The target was an HD domain-containing protein.

Target sequence: MRTRTFEYSARRSNGGGVVGVEIKESPVSEEEFEEMKRFVSDYLSASVENEEDGGRMRWYPWHSAEYRFNHILNVVDLASKIAEREGADEDVVRVAALFHDIAKLEAEQEEHAEEGARVAREYLATHGEFPQSFVEQVCQVVEDHSYQGSLADVTMETRCLIEADILDKVGANGTVLMLLRMGYEARTHMDASEMVERVLERGRAATERVESDAAESIAYQRLKRVKWFREWLEEEVPGMDHDEFGDA

Starting minibinder sequence: MEEIKEEFPGLDEDFVDELIELFEAADSPEARRAAARKAAKLAADYLDANPDAKPQDAHRLIYALYNAVSDEGEIKGDLVVDEVLDEYFM

In silico complex, binder last:
Amino acid sequence: MRTRTFEYSARRSNGGGVVGVEIKESPVSEEEFEEMKRFVSDYLSASVENEEDGGRMRWYPWHSAEYRFNHILNVVDLASKIAEREGADEDVVRVAALFHDIAKLEAEQEEHAEEGARVAREYLATHGEFPQSFVEQVCQVVEDHSYQGSLADVTMETRCLIEADILDKVGANGTVLMLLRMGYEARTHMDASEMVERVLERGRAATERVESDAAESIAYQRLKRVKWFREWLEEEVPGMDHDEFGDA
Amino acid sequence: MEEIKEEFPGLDEDFVDELIELFEAADSPEARRAAARKAAKLAADYLDANPDAKPQDAHRLIYALYNAVSDEGEIKGDLVVDEVLDEYFM
Repeated sequence: MRTRTFEYSARRSNGGGVVGVEIKESPVSEEEFEEMKRFVSDYLSASVENEEDGGRMRWYPWHSAEYRFNHILNVVDLASKIAEREGADEDVVRVAALFHDIAKLEAEQEEHAEEGARVAREYLATHGEFPQSFVEQVCQVVEDHSYQGSLADVTMETRCLIEADILDKVGANGTVLMLLRMGYEARTHMDASEMVERVLERGRAATERVESDAAESIAYQRLKRVKWFREWLEEEVPGMDHDEFGDA
Repeated sequence: MEEIKEEFPGLDEDFVDELIELFEAADSPEARRAAARKAAKLAADYLDANPDAKPQDAHRLIYALYNAVSDEGEIKGDLVVDEVLDEYFM
């Protein structure tokens, strides 16, 4: 049995004092959302178990089903925060964020967004009584999340998801992931200063695409964390930064 | 490009030659990014078919070939390949 939260608003009409009451039903309970989380986690684990050598995820040994699911949860949190501050539909955004990468471990990159949308539609059709308009909006956001063009060309909900997906790779978490990648790939000899500068440049490049005020604010704060990390590193490893005390 | 090919003796020669051809044909920033995307897909297929191959070698080959045809410098070139691989595998 699902438990639903009701929202409503009251309005006044001019010229008569008639009060209309609009009741907005949240289409997704917190219990239902937790069930969706379990489904997505299980789906990712099954995708990895069906690949003898880890399939496409063996490119990076730390990329497990658990890694992918944690990325999804980070994106859910970021996209929900952006949606709240931008006035987007938070339930559409958080459910779309939850499903956005569900097919990532099994589908070709060019098809994963469409396949994720297909999986989301099947789930929502068979695991609850979700309004058809809600289902269609979620699936459209999932399908469009890999769009590479201008964010002015997509819906507000899709923009929230794309911006959140970008932002998860920026900041403290992005620093850990980039350092792991550089070490795994054994790319060129790099000292600590060079590695951190690449993390900063990647963060700057990645955030150039975000457009909403909320996403820009988060990007700014996350880039500051990488700059703090650089400051700490320069203090601990003398000679890594020629600019620490005012050199130009 | 022949010097780059010699750096990856553990990779199948036909695979390396195919990637070399992709990047040699790329004559613009957009074409180089497209070549990197196709190279990532070909590398994934190659690694699926060759479980003894080292994934790191396929990754390093893509970075090396991109930077060999780009005048952007290694840091900027690596950022483009990072972004492409993130799109494809992250």

All structures and binding outcomes here are computer predictions, not measurements.

The first candidate was Lys41Ile, at a binder lysine in helix 3 that formed a salt bridge with target Glu108. It ranked worse than the starting design and was dropped. Isoleucine only grazed target Glu110, and placing a hydrophobic side chain beside these acidic residues, with no charge to pair, may have caused the decline.

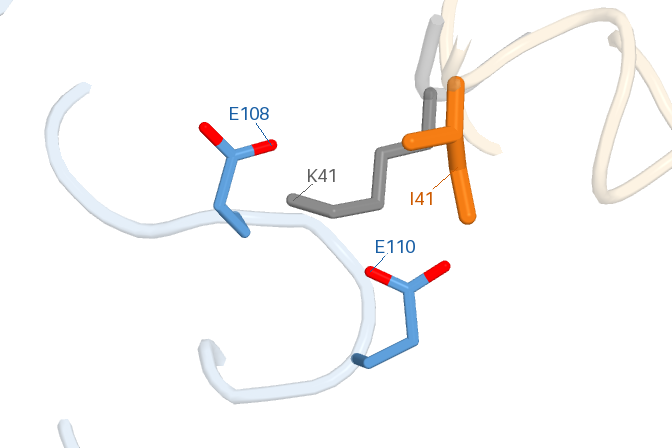
Lys41Ile near target Glu108 and Glu110, with the old side chain gray, the new one orange and target residues blue. These views use one predicted model apiece and draw its polar contacts as dashes; only those that persist from model to model count as bonds in the text.

Next came Tyr63Arg/Met90Trp. Tyr63, in helix 4, had hydrogen-bonded to target Glu185 and Arg187, while the C-terminal Met90 lay against target Tyr60 and Tyr67. The predicted effect was positive, making this the best design so far. Arg63 formed a salt bridge with Glu185, although it sat near the like-charged Arg187. Trp90 contacted target Tyr60 and Arg181, hydrogen-bonded to Tyr67 and kept the backbone hydrogen bond to Arg68. The charge pair and the broader ring could each have helped.

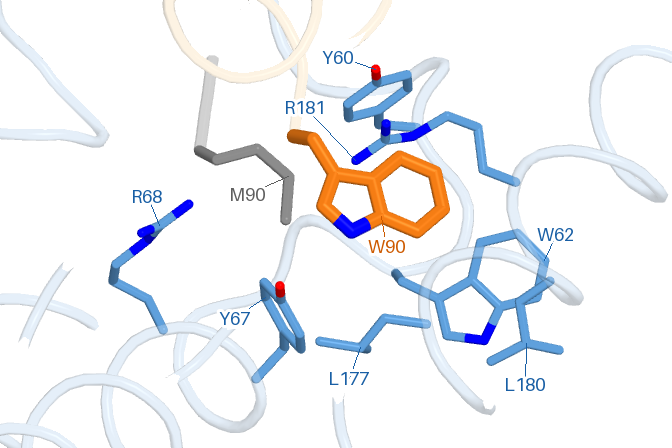
Met90Trp among target Tyr60, Trp62, Tyr67, Arg68 and Arg181.

Ile75Ala/Asp78Ser/Asp82Glu altered helix 5. Ile75 had rested on target Glu197, Arg198 and Glu201, Asp78 had paired with Arg187 and Arg198, and Asp82 had leaned on Arg181. The candidate underperformed the best design so far in silico. Glu82 reached target Met178 and paired with Arg181, but neither Ala75 nor Ser78 kept a stable contact. The shorter or uncharged side chains probably gave up useful packing and attraction.

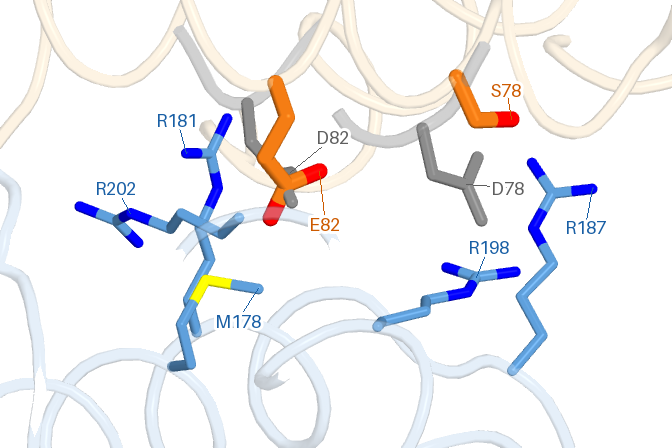
Asp82Glu and Asp78Ser with target Arg181, Arg187 and Arg198.

In Leu47Phe/Asp82Glu/Phe89Ala, the original Leu47 and Phe89 both touched target Trp59, Phe89 also touched Tyr60, and Asp82 lay against Arg181. These swaps were predicted to impair binding. Phe47 stayed on Trp59 and Glu82 paired with target Arg181 and Arg202, but Ala89 lost touch with the target and binder Asp86 lost its bridge to Arg202. Uncovering the aromatic patch was one plausible cost.

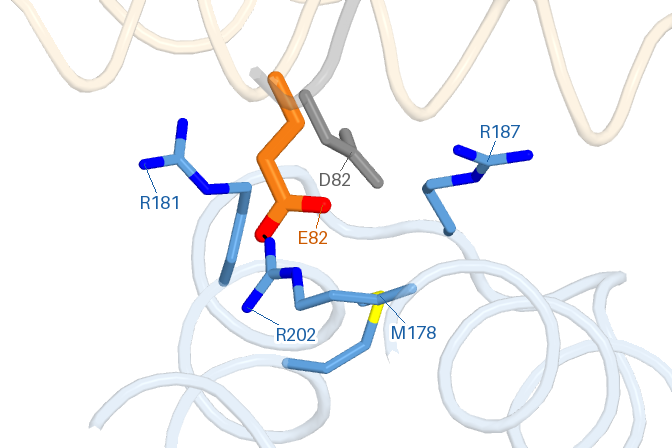
Asp82Glu with target Met178, Arg181, Arg187 and Arg202.

Phe89Leu changed only the helix 5 ring that lay on target Trp59 and Tyr60. It was predicted to be tolerated, ranking about level with the best design so far, and was not kept. Leucine held Trp59 but no longer reached Tyr60, suggesting that a sizeable hydrophobic group could serve here without being aromatic.

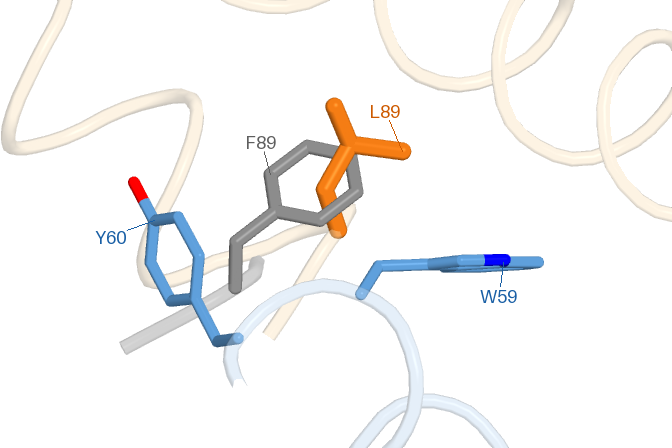
Phe89Leu beside target Trp59 and Tyr60.

Leu47Ile/Ile75Met/Tyr88Phe involved the binder's contacts with target Trp59 (Leu47), with Glu197, Arg198 and Glu201 (Ile75), and with Gln109 and Glu110 (Tyr88). The ranking was essentially unchanged, and the swaps were left behind. Ile47 still met Trp59, Met75 retained Arg198 and Glu201, and Phe88 kept its packing without the hydrogen bond to Glu110. That hydroxyl appeared dispensable in this combination.

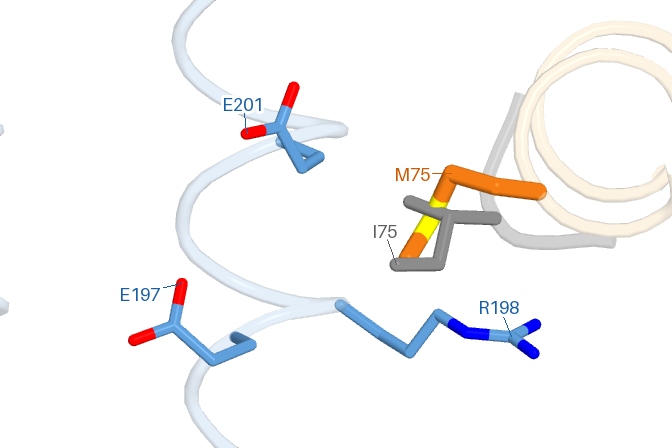
Ile75Met against target Glu197, Arg198 and Glu201.

Pro51Ala/Asp78Val replaced a loop proline that skimmed target Arg58 and the aspartate bridging target Arg187 and Arg198. The predicted effect was strongly negative. Ala51 made no lasting contact, and Val78 only brushed Arg198. Removing an acid from between the arginines was a likely cause, though losing proline's rigidity might also have loosened the binder's loop.

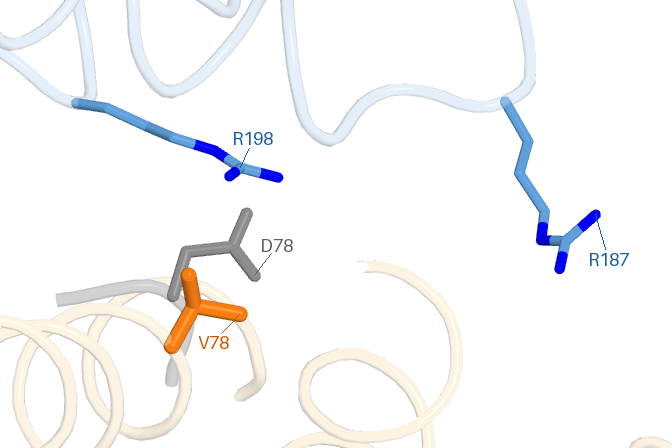
Asp78Val near target Arg187 and Arg198.

Lys41Ile/Pro55Asp/Phe89Gln changed the lysine paired with target Glu108, the helix 4 proline resting on Trp59, and the phenylalanine covering Trp59 and Tyr60. This candidate ranked far worse. It could not be placed reliably on the target, so its contacts were unknown. Putting polar groups at two positions facing Trp59 may have undermined the hydrophobic interface, on top of any cost from Ile41.

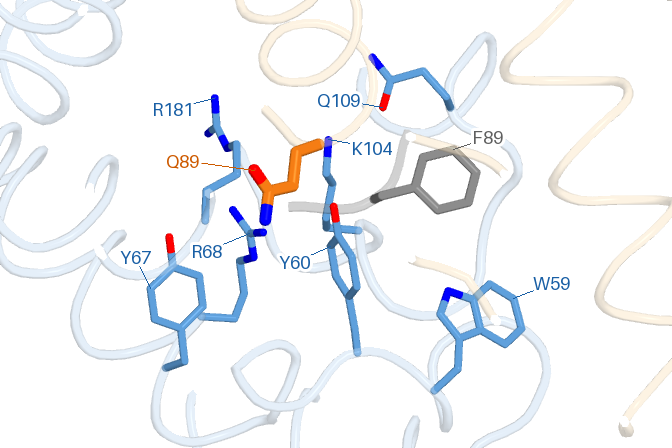
Phe89Gln, with the variant overlaid on the earlier design's pose, near target Trp59 and Tyr60.

With Arg63Tyr/Lys76Leu/Asp78Glu, the residues replaced were the arginine paired with target Glu185, a lysine just reaching Glu201, and the aspartate paired with Arg187 and Arg198. The set was predicted to be damaging. Tyr63 hydrogen-bonded to Glu185, Leu76 settled against Glu201, and Glu78 preserved the salt bridges. Giving up the charge at position 63 may have mattered, as may the longer reach at 78, but their effects could not be separated.

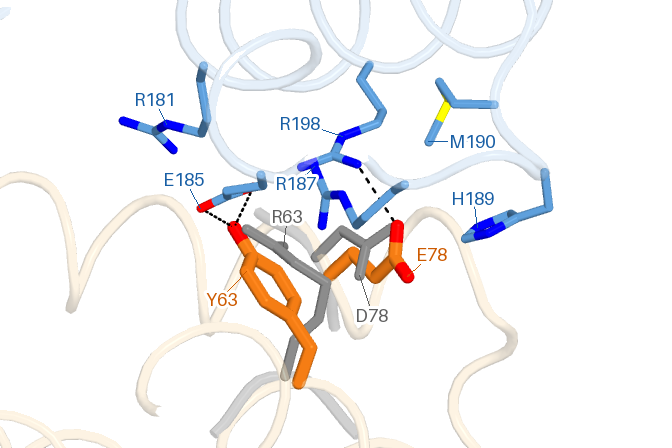
Arg63Tyr and Asp78Glu with target Glu185, Arg187 and Arg198.

Asp78His was a single swap at the aspartate that engaged target Arg187 and Arg198. It ranked worse than the best design so far. Histidine lay against Arg198 without forming either salt bridge. Like the serine and valine candidates, this suggested that the arginines favored a negative charge over mere contact.

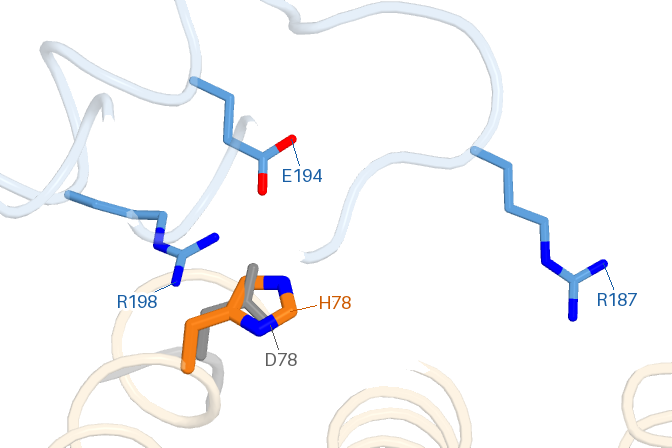
Asp78His with target Arg187, Glu194 and Arg198.

Asp82Glu was then made alone, lengthening an acid that touched target Arg181 and sat close to the like-charged Glu185. The predicted effect was negative. Glutamate still lay on Arg181, while binder Arg63 lost its packing against target Arg187. The contacts did not clearly explain the decline, but this swap may also have burdened the two earlier candidates that carried it.

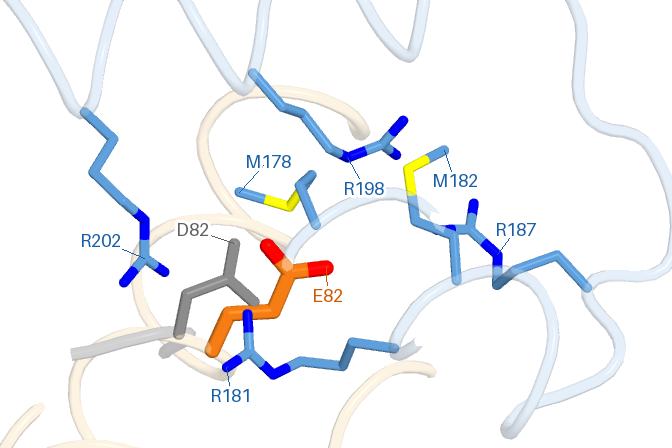
Asp82Glu near target Arg181, Arg187 and Arg202.

Arg63Asp reversed the charge of the binder residue that paired with target Glu185 and rested on Arg187. It underperformed in silico. Aspartate found no consistent partner, and the binder's His59 and Ile75 also lost contacts. A short acid probably could not exploit Arg187 and was poorly suited to Glu185, which arginine had paired with and tyrosine had hydrogen-bonded to.

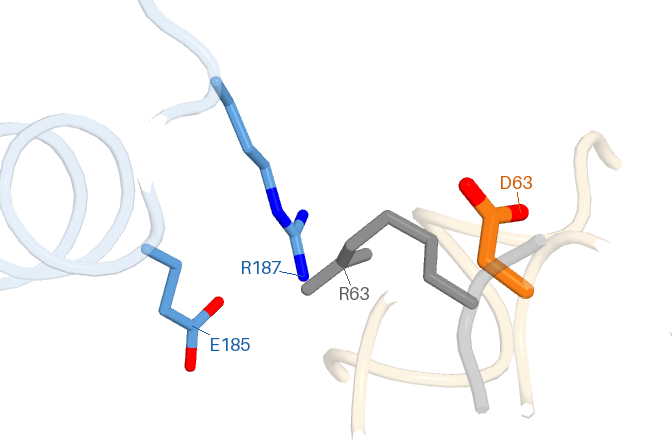
Arg63Asp near target Glu185 and Arg187.

Asp48Gln/Pro55Trp changed two binder residues that lay against target Trp59. The pair was predicted to impair binding. Gln48 only skimmed target Arg56, whereas Trp55 spread across Trp59, Tyr60, Tyr184 and Glu185. Binder Gln56 lost its contact with Tyr184, and His59 its packing on Glu185, so the bulky ring may have displaced its neighbors instead of adding to their grip.

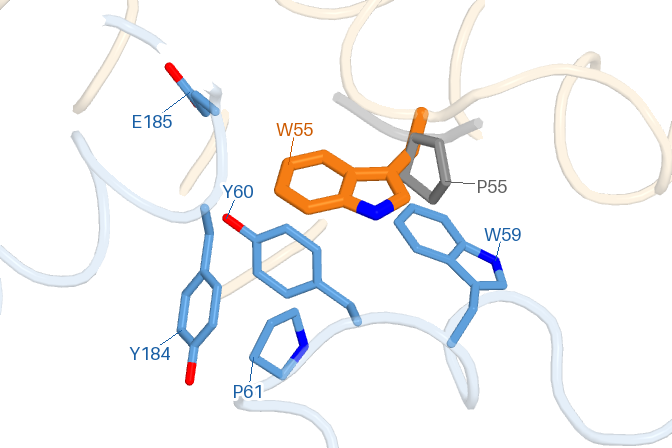
Pro55Trp against target Trp59, Tyr60, Tyr184 and Glu185.

In Arg60Glu/Glu74Ala/Lys76Leu, the original Arg60 hydrogen-bonded to the backbone of target Glu185, Glu74 paired with Arg198, and Lys76 lightly touched Glu201. The candidate ranked far worse. Glu60 lay against target Arg187 instead, Ala74 lost contact, and Leu76 remained peripheral. The loss of both the backbone hydrogen bond and the salt bridge offered a likely explanation, with an added acid near Glu185 perhaps compounding it.

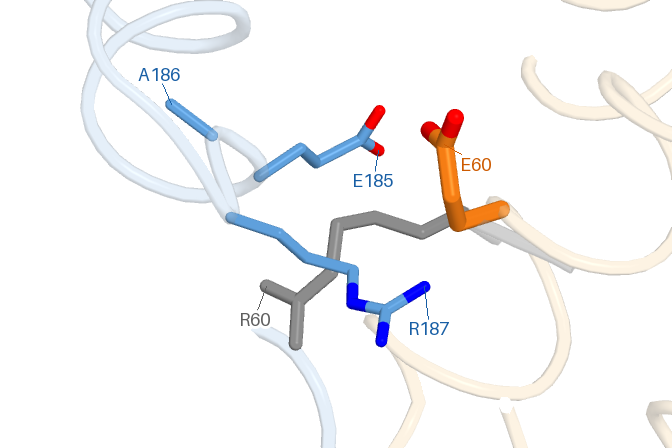
Arg60Glu beside target Glu185, Ala186 and Arg187.

Asp86Glu extended the helix 5 acid that formed salt bridges with target Arg181 and Arg202. It was predicted to be advantageous and became the best design so far. Glutamate kept those bridges and added packing against target Lys169 and Arg181, so its extra methylene seemed to suit this basic patch. Elsewhere, binder His59 gained a hydrogen bond to target Tyr60, and binder Lys41 let go of Glu108, suggesting that this bridge was not essential.

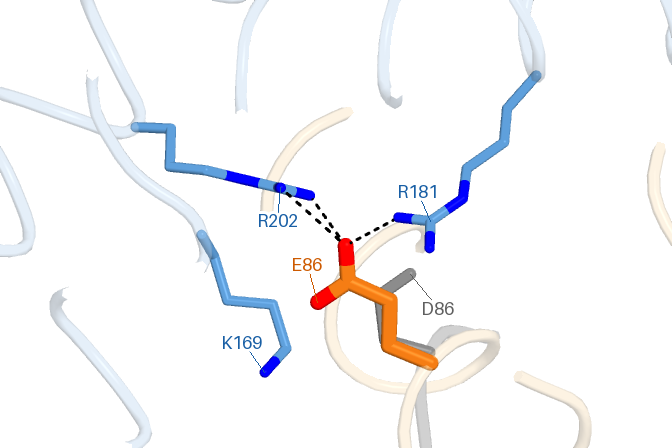
Asp86Glu with target Lys169, Arg181 and Arg202.

Ala44Lys/His59Phe/Glu86Asp followed. Ala44, in helix 3, had only grazed target Arg56 and Trp59. His59, in helix 4, had touched Tyr60 and Glu185 and hydrogen-bonded to the former, and Glu86 had engaged Lys169, Arg181 and Arg202. The candidate outperformed the best design so far in silico and replaced it. Lys44 lay along target Trp59 and paired with Glu108, while Phe59 nestled among Trp59, Tyr60, Tyr184 and Glu185. Asp86 retained its salt bridges. Since glutamate had ranked better there on its own, the gain probably came from Lys44, Phe59 or both.

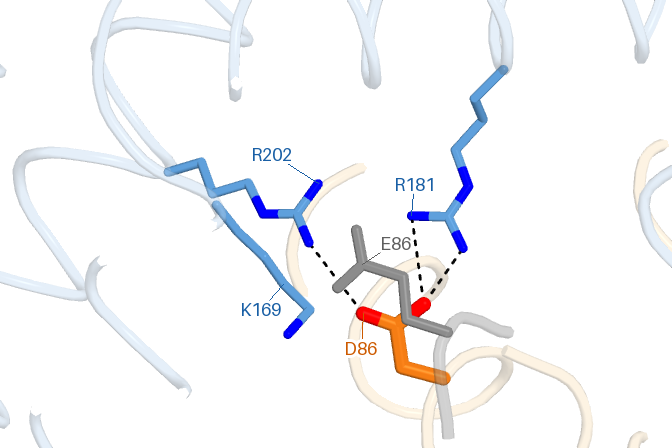
Glu86Asp with target Lys169, Arg181 and Arg202.

Phe59Tyr/Ile75Trp/Glu87His replaced the ring in that aromatic cluster, the isoleucine on target Glu197, Arg198 and Glu201, and a glutamate touching target Gln148. The swaps were predicted to be severely damaging. Tyr59 contacted Glu185 and Arg187 but none of the target's aromatic rings, Trp75 retained only Arg198, and His87 met Gln109 instead. The hydroxyl may have fitted the cluster poorly, though the bulk of Trp75 could also have shifted helix 5, where Glu74 lost its bridge to target Arg198.

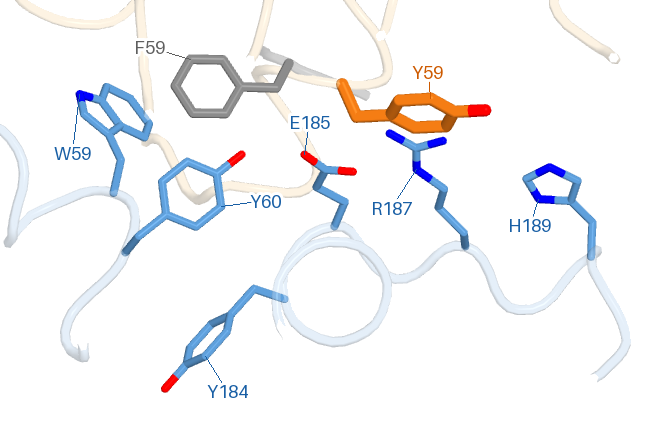
Phe59Tyr with target Trp59, Tyr60, Tyr184, Glu185 and Arg187.

Asn67Glu changed a helix 4 residue that had no persistent contact with the target. It ranked worse. Glutamate made no such contact either, yet binder Ala53 and Pro55 lost target Arg58, and binder Glu74 lost Arg198. Any effect was presumably indirect, and the contacts did not reveal its cause.

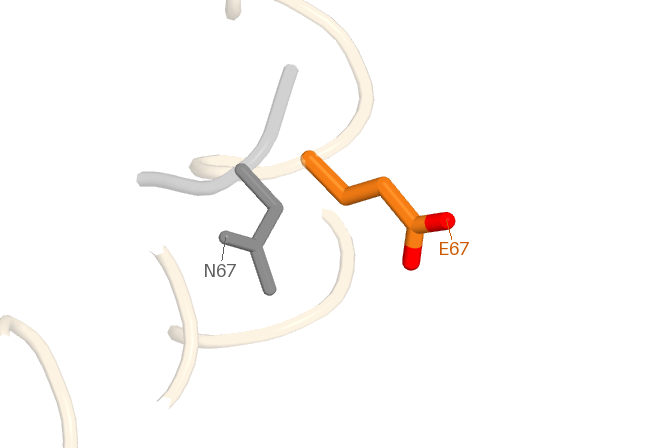
Asn67Glu, with no target residue close enough to be drawn.

The best design overall carried Ala44Lys/His59Phe/Tyr63Arg/Met90Trp, with position 86 back at aspartate. It ranked far better than the start, and its interface was predicted with confidence.

Final sequence: MEEIKEEFPGLDEDFVDELIELFEAADSPEARRAAARKAAKLAKDYLDANPDAKPQDAFRLIRALYNAVSDEGEIKGDLVVDEVLDEYFW

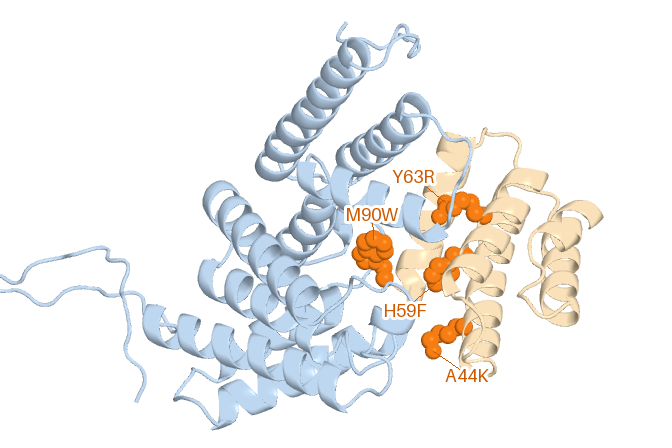
The whole final complex, with the target pale blue, the binder pale orange and the side chains that differ from the start as orange spheres.

The predictions favored hydrophobic coverage of the target's Trp59, Tyr60 and Tyr184 patch, supplied by binder Leu47, Pro55, Phe59 and Phe89, with leucine tolerated at 89. Trp90 extended that coverage toward target Trp62, Tyr67 and Leu177. Positive charges in the best design lay beside target acids, with Lys44 at Glu108 and Arg60 and Arg63 at Glu185. Along helix 5, the predictions favored acids facing target Arg181, Arg187, Arg198 and Arg202: glutamate at 74, aspartate at 78 and 82, and either at 86, where glutamate ranked better in isolation. A medium-sized hydrophobic residue suited position 75.

Single swaps argued against isoleucine at 41, aspartate at 63, glutamate at 67 or 82, and histidine at 78. With less certainty, because the swaps came in groups, the predictions also disfavored tryptophan at 55 or 75, tyrosine at 59, an acid at 60, and the loss of hydrophobic contact at 55, 75 or 89.